The target was a bacterial NIPSNAP domain-containing protein, or possibly a single domain of it.

Target sequence: MDLSAIVQDIHRLNHQLELFERKYGVMSYTFYESYISGEEPGNDAWVLDFEKWAGLYEVWRDRQQAYEDAVQHIREEQPSLSKVIQAVAA

The binder was an antibody Fv, numbered here sequentially along each chain.

Starting design: VH: QVKLVESGGGVVQPGRSLRLSCEASGFPFDAFALHWVRQAPGKGLEWVAVIFLFVGLDYYADSVKGRFTISRDNSKNTVFMQMDSLRAEDTAVYYCHRRPGKYLRFLDYWGQGTLVTVSS VL: DIQMTQSPSTLSASVGDRVTITCRASQFIDDRLAWYQQKPGKAPKLLIYKATTLQSGVPSRFSGSGSETHFTLTISSLQPDDVATYYCQEIGPYSWTFGQGTKVEIK

The site was mostly helical. At the start, the binder's CDR-H2 lay against target D9, R12, L13 and L56, CDR-H3 reached target Y35, E51 and the loop around P41, and CDR-L3 met target D62 and R63. All structures and binding effects described here were model predictions, and experiments might show otherwise.

## Step 1: heavy-chain D30Q and Y103D

Once heavy-chain D30Q and Y103D were made, the binder was predicted to grip more loosely than the starting design, which remained the running best. Heavy-chain D30 had only grazed target K52, whereas Y103 had rested against target Y35, P41, V47, F50 and E51. The variant could not be placed reliably. Aspartate probably suited this partly nonpolar, partly acidic patch poorly, although the two changes were not separated.

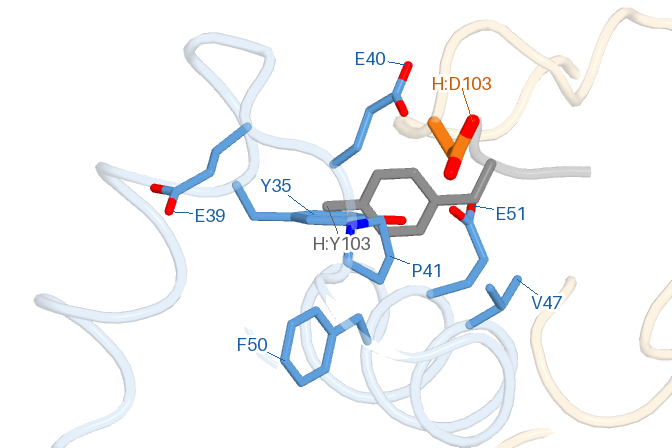
Heavy-chain Y103D is shown near target Y35, P41 and E51, with the old side chain in gray, the new one in orange and target residues in blue. Here and below, any dashes link polar atoms that lie close in one sampled model; the discussion ignores those that don't recur across predictions.

## Step 2: heavy-chain L57P

The heavy-chain L57P variant was predicted to be strongly detrimental and was set aside. The leucine had packed against target D9, R12 and L13, and no dependable pose emerged with proline. Proline offers less reach and restricts the backbone, so it may have both removed packing and distorted CDR-H2.

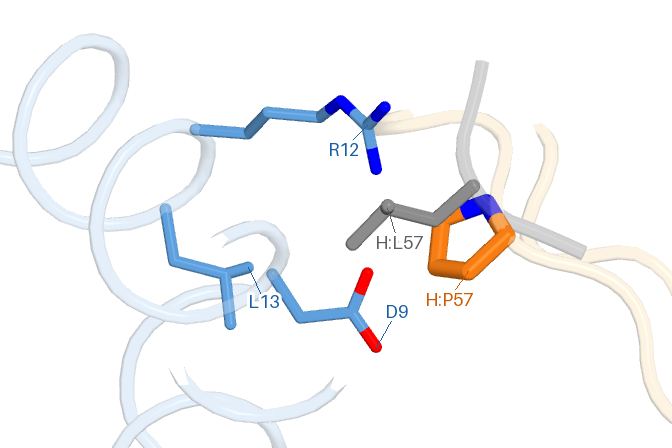
Heavy-chain L57P is shown beside target D9, R12 and L13.

## Step 3: heavy-chain L57E and light-chain P93M

With heavy-chain L57E and light-chain P93M, predicted affinity went down, and neither was kept. In a shifted pose, the glutamate formed a salt bridge with target R63 but lay near the like charge of D9, and the leucine's packing was gone. The proline had rested on target E58, V59 and D62, whereas methionine only brushed the surface. Either loss of packing could have contributed.

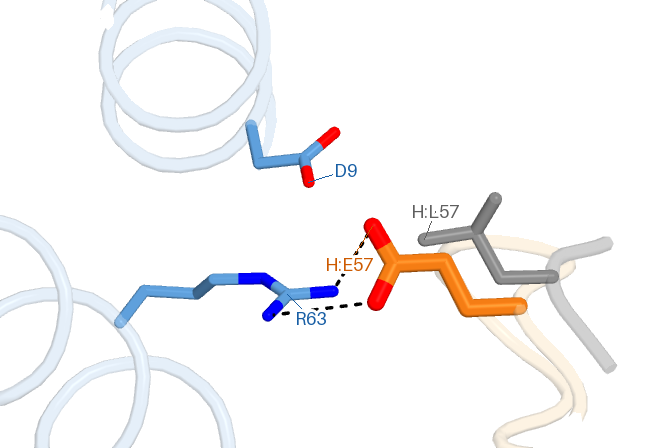
Heavy-chain L57E is shown with target D9 and R63, the old binder laid onto the new pose.

## Step 4: light-chain Y94T

Here light-chain Y94T greatly raised predicted binding, and the variant became the running best. The CDR-L3 tyrosine had hydrogen-bonded to target D62 and R63. Threonine kept only the bond and packing with D62, while heavy-chain A31 gained contact with target K52. A compact hydroxyl-bearing residue may have let the binder settle better, though the contacts alone did not explain so large a gain.

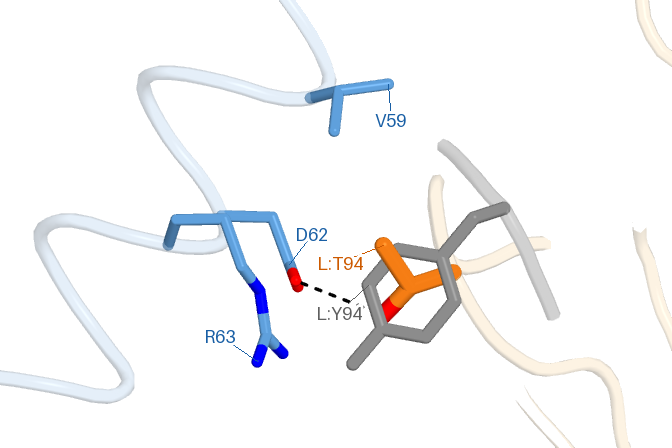
Light-chain Y94T is shown against target V59, D62 and R63.

## Step 5: heavy-chain Y103W

Heavy-chain Y103W left the modelled hold on the target about as it was, so tyrosine stayed. Tryptophan preserved contact with target Y35, P41 and E51, lost F50, and spread over G38, E39 and E40. The patch apparently accommodated a larger ring without rewarding it.

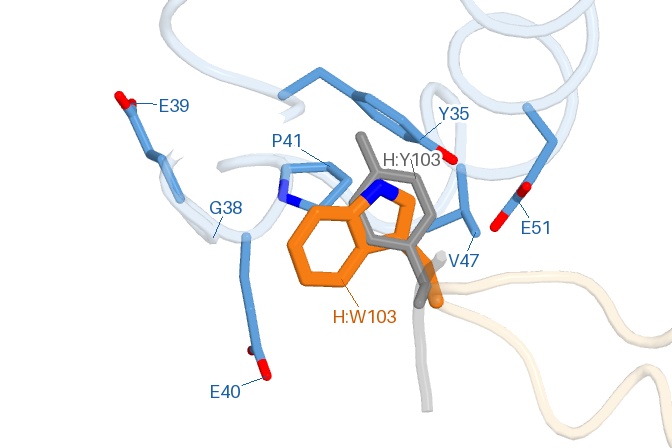
Heavy-chain Y103W is shown with target Y35, E51 and the stretch from G38 to P41.

## Step 6: heavy-chain Y59R and light-chain P93M

The computed effect of heavy-chain Y59R with light-chain P93M was severely detrimental, and both were dropped. The tyrosine had hydrogen-bonded to target D9 and leaned on R63, while the proline had covered target E58 and D62. The variant's pose was uncertain. Repulsion between the new arginine and target R63 was plausible, but could not be distinguished from the cost of replacing proline.

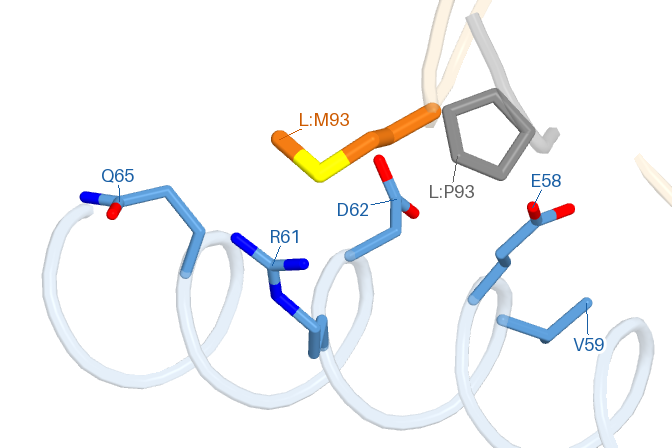
Light-chain P93M is shown near target E58, V59 and D62, the variant laid onto the earlier design's pose.

## Step 7: heavy-chain L57Q

Once heavy-chain L57Q was made, the binder was expected to grip far more loosely than the running best, and leucine was retained. The variant adopted a different pose, in which glutamine touched target D9 but no longer packed against R12 or L13. Since glutamine is uncharged and of similar size, the result suggested that leucine's nonpolar, branched shape mattered.

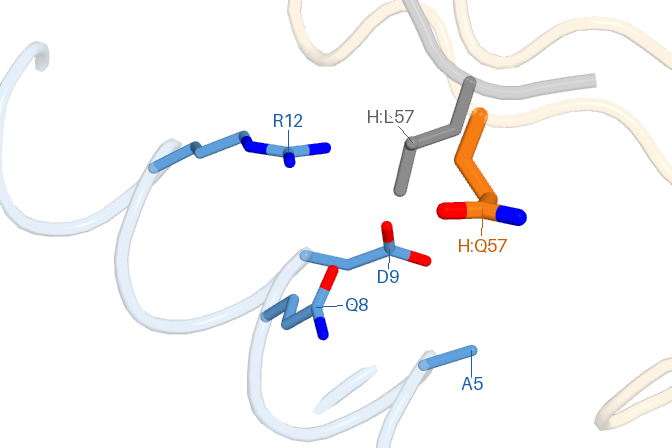
Heavy-chain L57Q is shown with target A5, Q8, D9 and R12, the old binder laid onto the new pose.

## Step 8: heavy-chain K102F and Y103F

The variant carrying heavy-chain K102F and Y103F was predicted to be beneficial and became the running best. The lysine had packed only against target Y35. Its replacement lay across target I36, E51, A54, G55 and E58, preserving the backbone hydrogen bond to E51. Heavy-chain F103 kept the tyrosine's packing but lost its own backbone bond. The small target residues A54 and G55 probably left room for a ring, although neither change was tested alone.

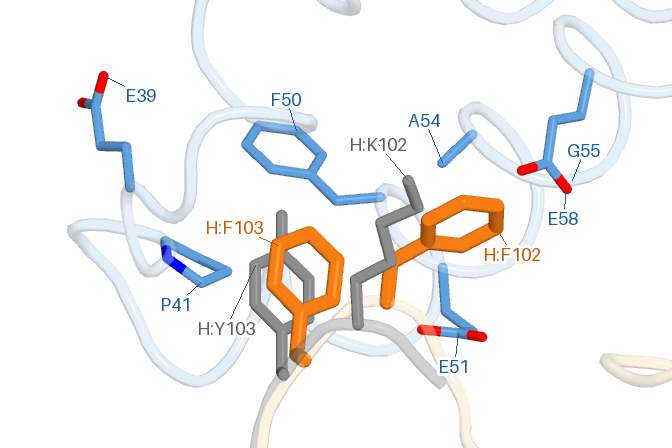
Heavy-chain K102F and Y103F are shown with target P41, F50, E51, A54, G55 and E58.

## Step 9: heavy-chain P28R and light-chain T94W

With heavy-chain P28R and light-chain T94W, predicted affinity fell sharply, and the pair was discarded. The CDR-H1 proline had rested on target L48, whereas arginine found no lasting partner. Tryptophan still hydrogen-bonded to target D62 but lacked threonine's packing there. Each change thus removed a close contact, and either might have driven the decline.

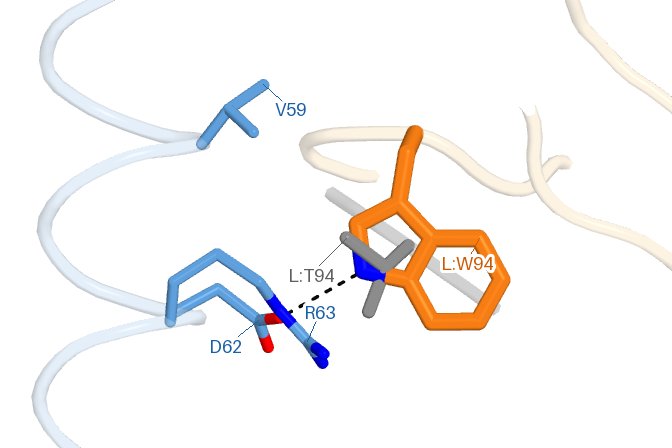
Light-chain T94W is shown beside target V59, D62 and R63.

## Step 10: heavy-chain G101R

Here heavy-chain G101R lowered computed binding and was not carried forward. Glycine had scarcely reached target E51, while arginine formed salt bridges with both E51 and E58. However, neighbouring heavy-chain F102 exchanged its contacts with target E51 and A54 for contacts with Y35. Disturbing that residue may have cost more than the charge pairs returned.

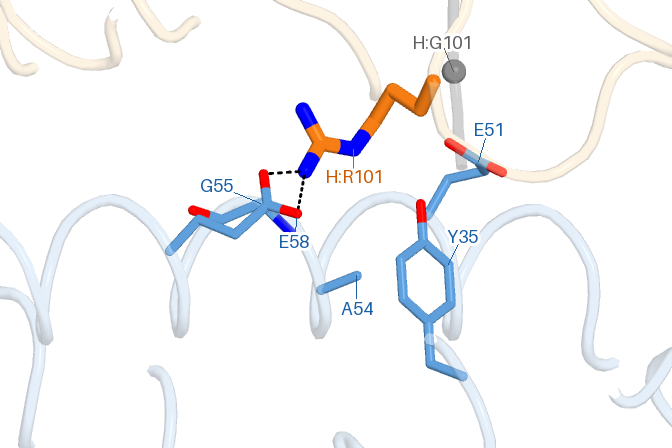
Heavy-chain G101R is shown among target Y35, E51, A54 and E58.

## Step 11: heavy-chain F103L and light-chain W96S

Heavy-chain F103L and light-chain W96S left the predicted hold tighter, and both entered the running best. Leucine kept packing against target Y35 and P41, gave up that against F50 and E51, and restored the backbone hydrogen bond to E51. Neither residue at light-chain position 96 made steady target contact, so any effect there was presumably indirect. Elsewhere, light-chain K50 replaced heavy-chain R99 as the salt-bridge partner of target E58. This step alone could not apportion the gain.

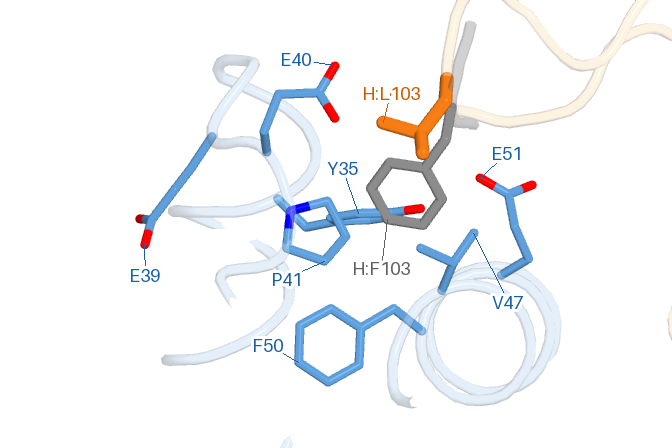
Heavy-chain F103L is shown with target Y35, P41, F50 and E51.

## Step 12: heavy-chain F102H and light-chain T94H

The predicted effect of heavy-chain F102H with light-chain T94H was strongly detrimental, and the running best stood. Heavy-chain H102 added hydrogen bonds to target E51 and E58 but lost contact with G55. Light-chain H94 still bonded to target D62 and R63 without packing against them, and the light-chain K50 salt bridge disappeared. For this pair, extra hydrogen bonds seemingly did not offset the lost contacts.

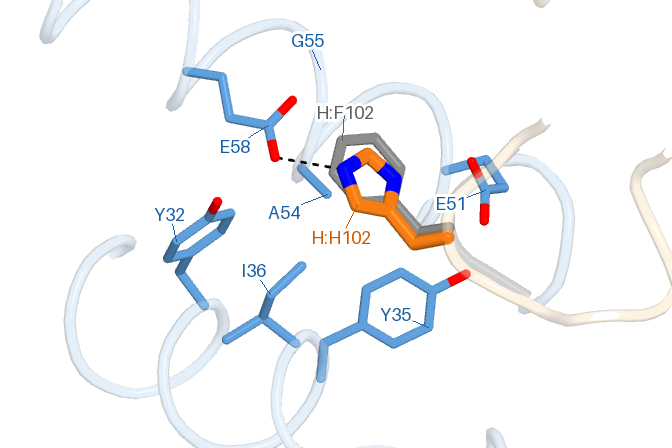
Heavy-chain F102H is shown against target Y35, I36, E51, G55 and E58.

## Step 13: heavy-chain P28E and L103V

Once heavy-chain P28E and L103V were made, the binder was predicted to grip about as tightly as the running best, which was retained. Glutamate preserved the proline's contact with target L48. Valine held target Y35 and the backbone bond to E51 but no longer reached P41, while heavy-chain R105 gained contact with target V47. Both changes appeared tolerable, unless their effects cancelled.

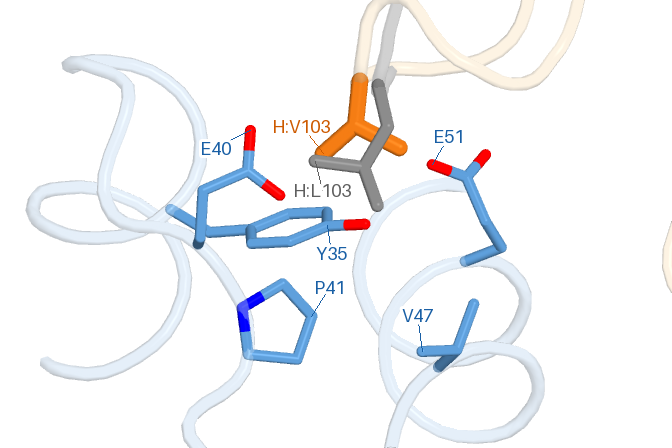
Heavy-chain L103V is shown near target Y35, P41 and E51.

## Step 14: heavy-chain Y59K

The heavy-chain Y59K variant was computed to be highly detrimental and was rejected. Lysine lost the tyrosine's hydrogen bond to target D9 and put a positive charge beside R63, where the ring had packed. Light-chain T94 also lost hold of target R63, and light-chain K50 of target E58. Charge repulsion may therefore have unsettled the interface beyond the changed position.

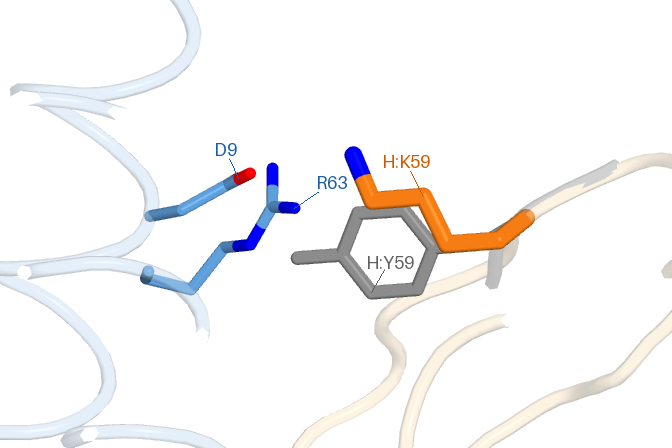
Heavy-chain Y59K is shown with target D9 and R63.

## Step 15: heavy-chain L103F

With heavy-chain L103F, predicted affinity stayed about level, and leucine was kept. The ring regained packing against target F50 and E51 to no evident advantage. Because this reversal left light-chain S96 in place, it suggested that the gain in step 11 owed more to light-chain W96S than to heavy-chain F103L.

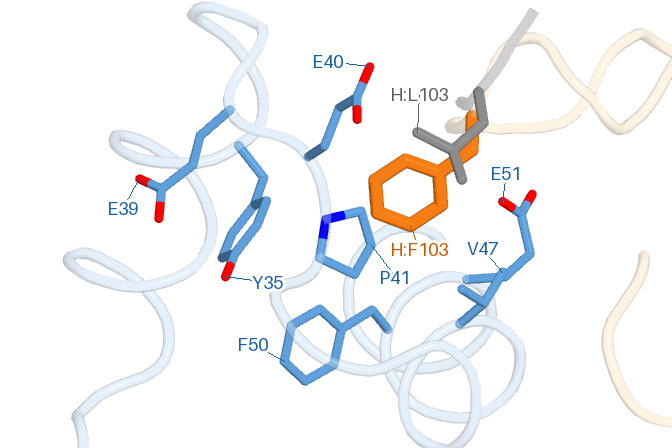
Heavy-chain L103F is shown beside target Y35, P41, F50 and E51.

## Step 16: heavy-chain G56S and L57S

Here heavy-chain G56S and L57S greatly lowered predicted binding, and neither was adopted. The glycine had only skimmed target R12, whereas the leucine had covered D9, R12 and L13. No reliable pose was obtained. Loss of leucine's nonpolar surface fitted the earlier results, though replacing glycine might also have strained the loop.

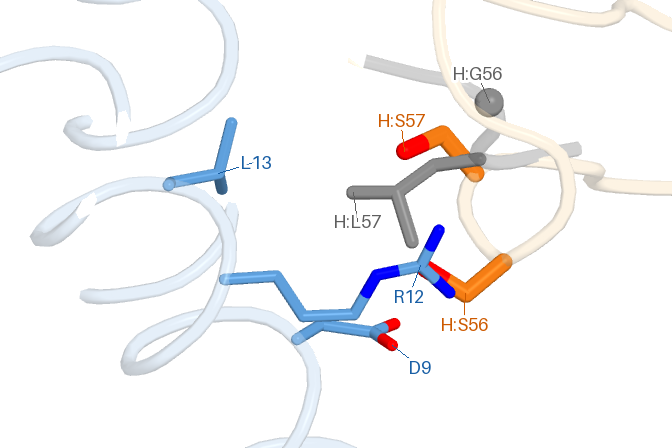
Heavy-chain G56S and L57S are shown near target D9, R12 and L13, the variant laid onto the earlier design's pose.

## Step 17: heavy-chain D30Q and G101S

Heavy-chain D30Q and G101S left the modelled hold much looser and were abandoned. Glutamine lost the aspartate's marginal contact with target K52, and serine, like glycine, hardly met target E51. These local differences did not explain the size of the effect. An indirect cause was possible, since heavy-chain F102 lost packing against target G55 and light-chain contacts with target E58 and D62 diminished.

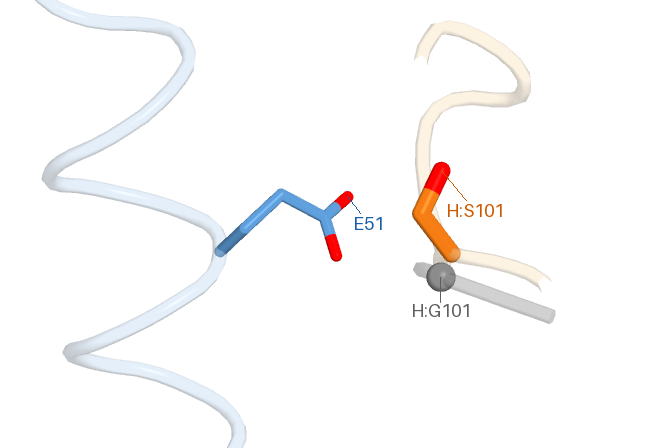
Heavy-chain G101S is shown next to target E51.

## Step 18: heavy-chain F106K

The effect of heavy-chain F106K on predicted binding was very unfavorable, so phenylalanine remained. Its ring had lain against target V47 and E51, whereas lysine made no stable contact despite the nearby acid. Contacts in CDR-H1 and CDR-H2 were also rearranged. This part of CDR-H3 probably needed nonpolar bulk more than a complementary charge.

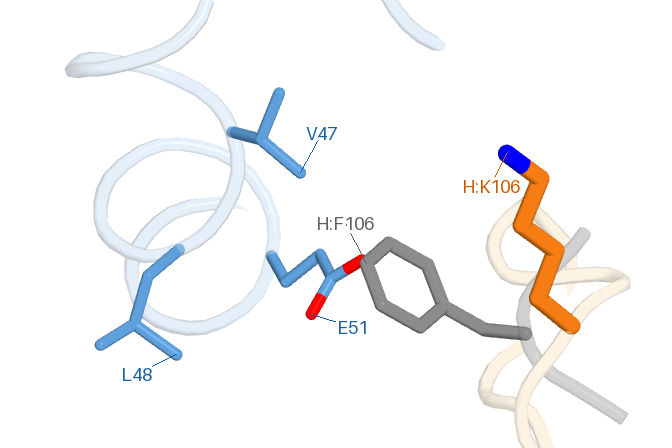
Heavy-chain F106K is shown with target V47, L48 and E51.

## The final design and the target's preferences

The best design overall was that of step 11, which was predicted to bind far better than the start and had a confidently modelled interface. It differed from the start by heavy-chain K102F and Y103L and light-chain Y94T and W96S.

Final design: VH: QVKLVESGGGVVQPGRSLRLSCEASGFPFDAFALHWVRQAPGKGLEWVAVIFLFVGLDYYADSVKGRFTISRDNSKNTVFMQMDSLRAEDTAVYYCHRRPGFLLRFLDYWGQGTLVTVSS VL: DIQMTQSPSTLSASVGDRVTITCRASQFIDDRLAWYQQKPGKAPKLLIYKATTLQSGVPSRFSGSGSETHFTLTISSLQPDDVATYYCQEIGPTSSTFGQGTKVEIK

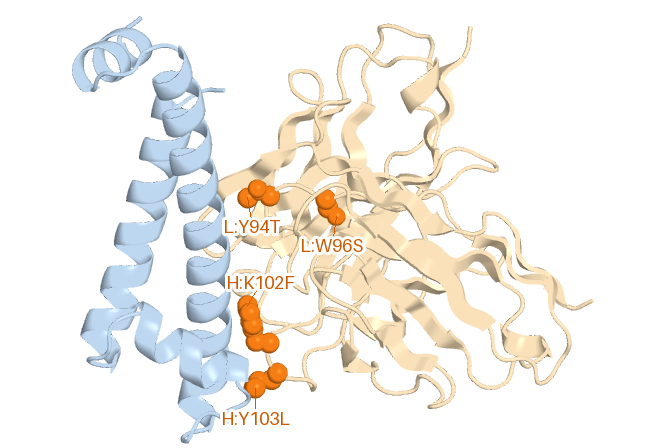
The whole final complex is shown with the target in pale blue, the binder in pale orange and the side chains that differ from the start as orange spheres.

Although the site was rich in charged residues, the predictions favored close packing over added charge. In heavy-chain CDR-H2, they favored leucine at 57 against target D9, R12 and L13, and tyrosine at 59 between target D9 and R63. In heavy-chain CDR-H3, they favored glycine at 101, phenylalanine at 106 against target V47 and, on evidence from paired changes, phenylalanine at 102 over target A54 and G55. Heavy-chain position 103 accepted aromatic or aliphatic side chains of varied size against target Y35. In the light chain, the preference was for compact threonine at 94 beside target D62, and probably for serine at 96 and the existing proline at 93.

The predictions disfavored proline or polar residues at heavy-chain 57, positive charge at heavy-chain 59, 101 or 106 and, less certainly, aspartate at heavy-chain 103 and bulky rings at light-chain 94. New salt bridges or hydrogen bonds did not by themselves improve predicted binding, and several variants that gained them while losing established packing fared worse.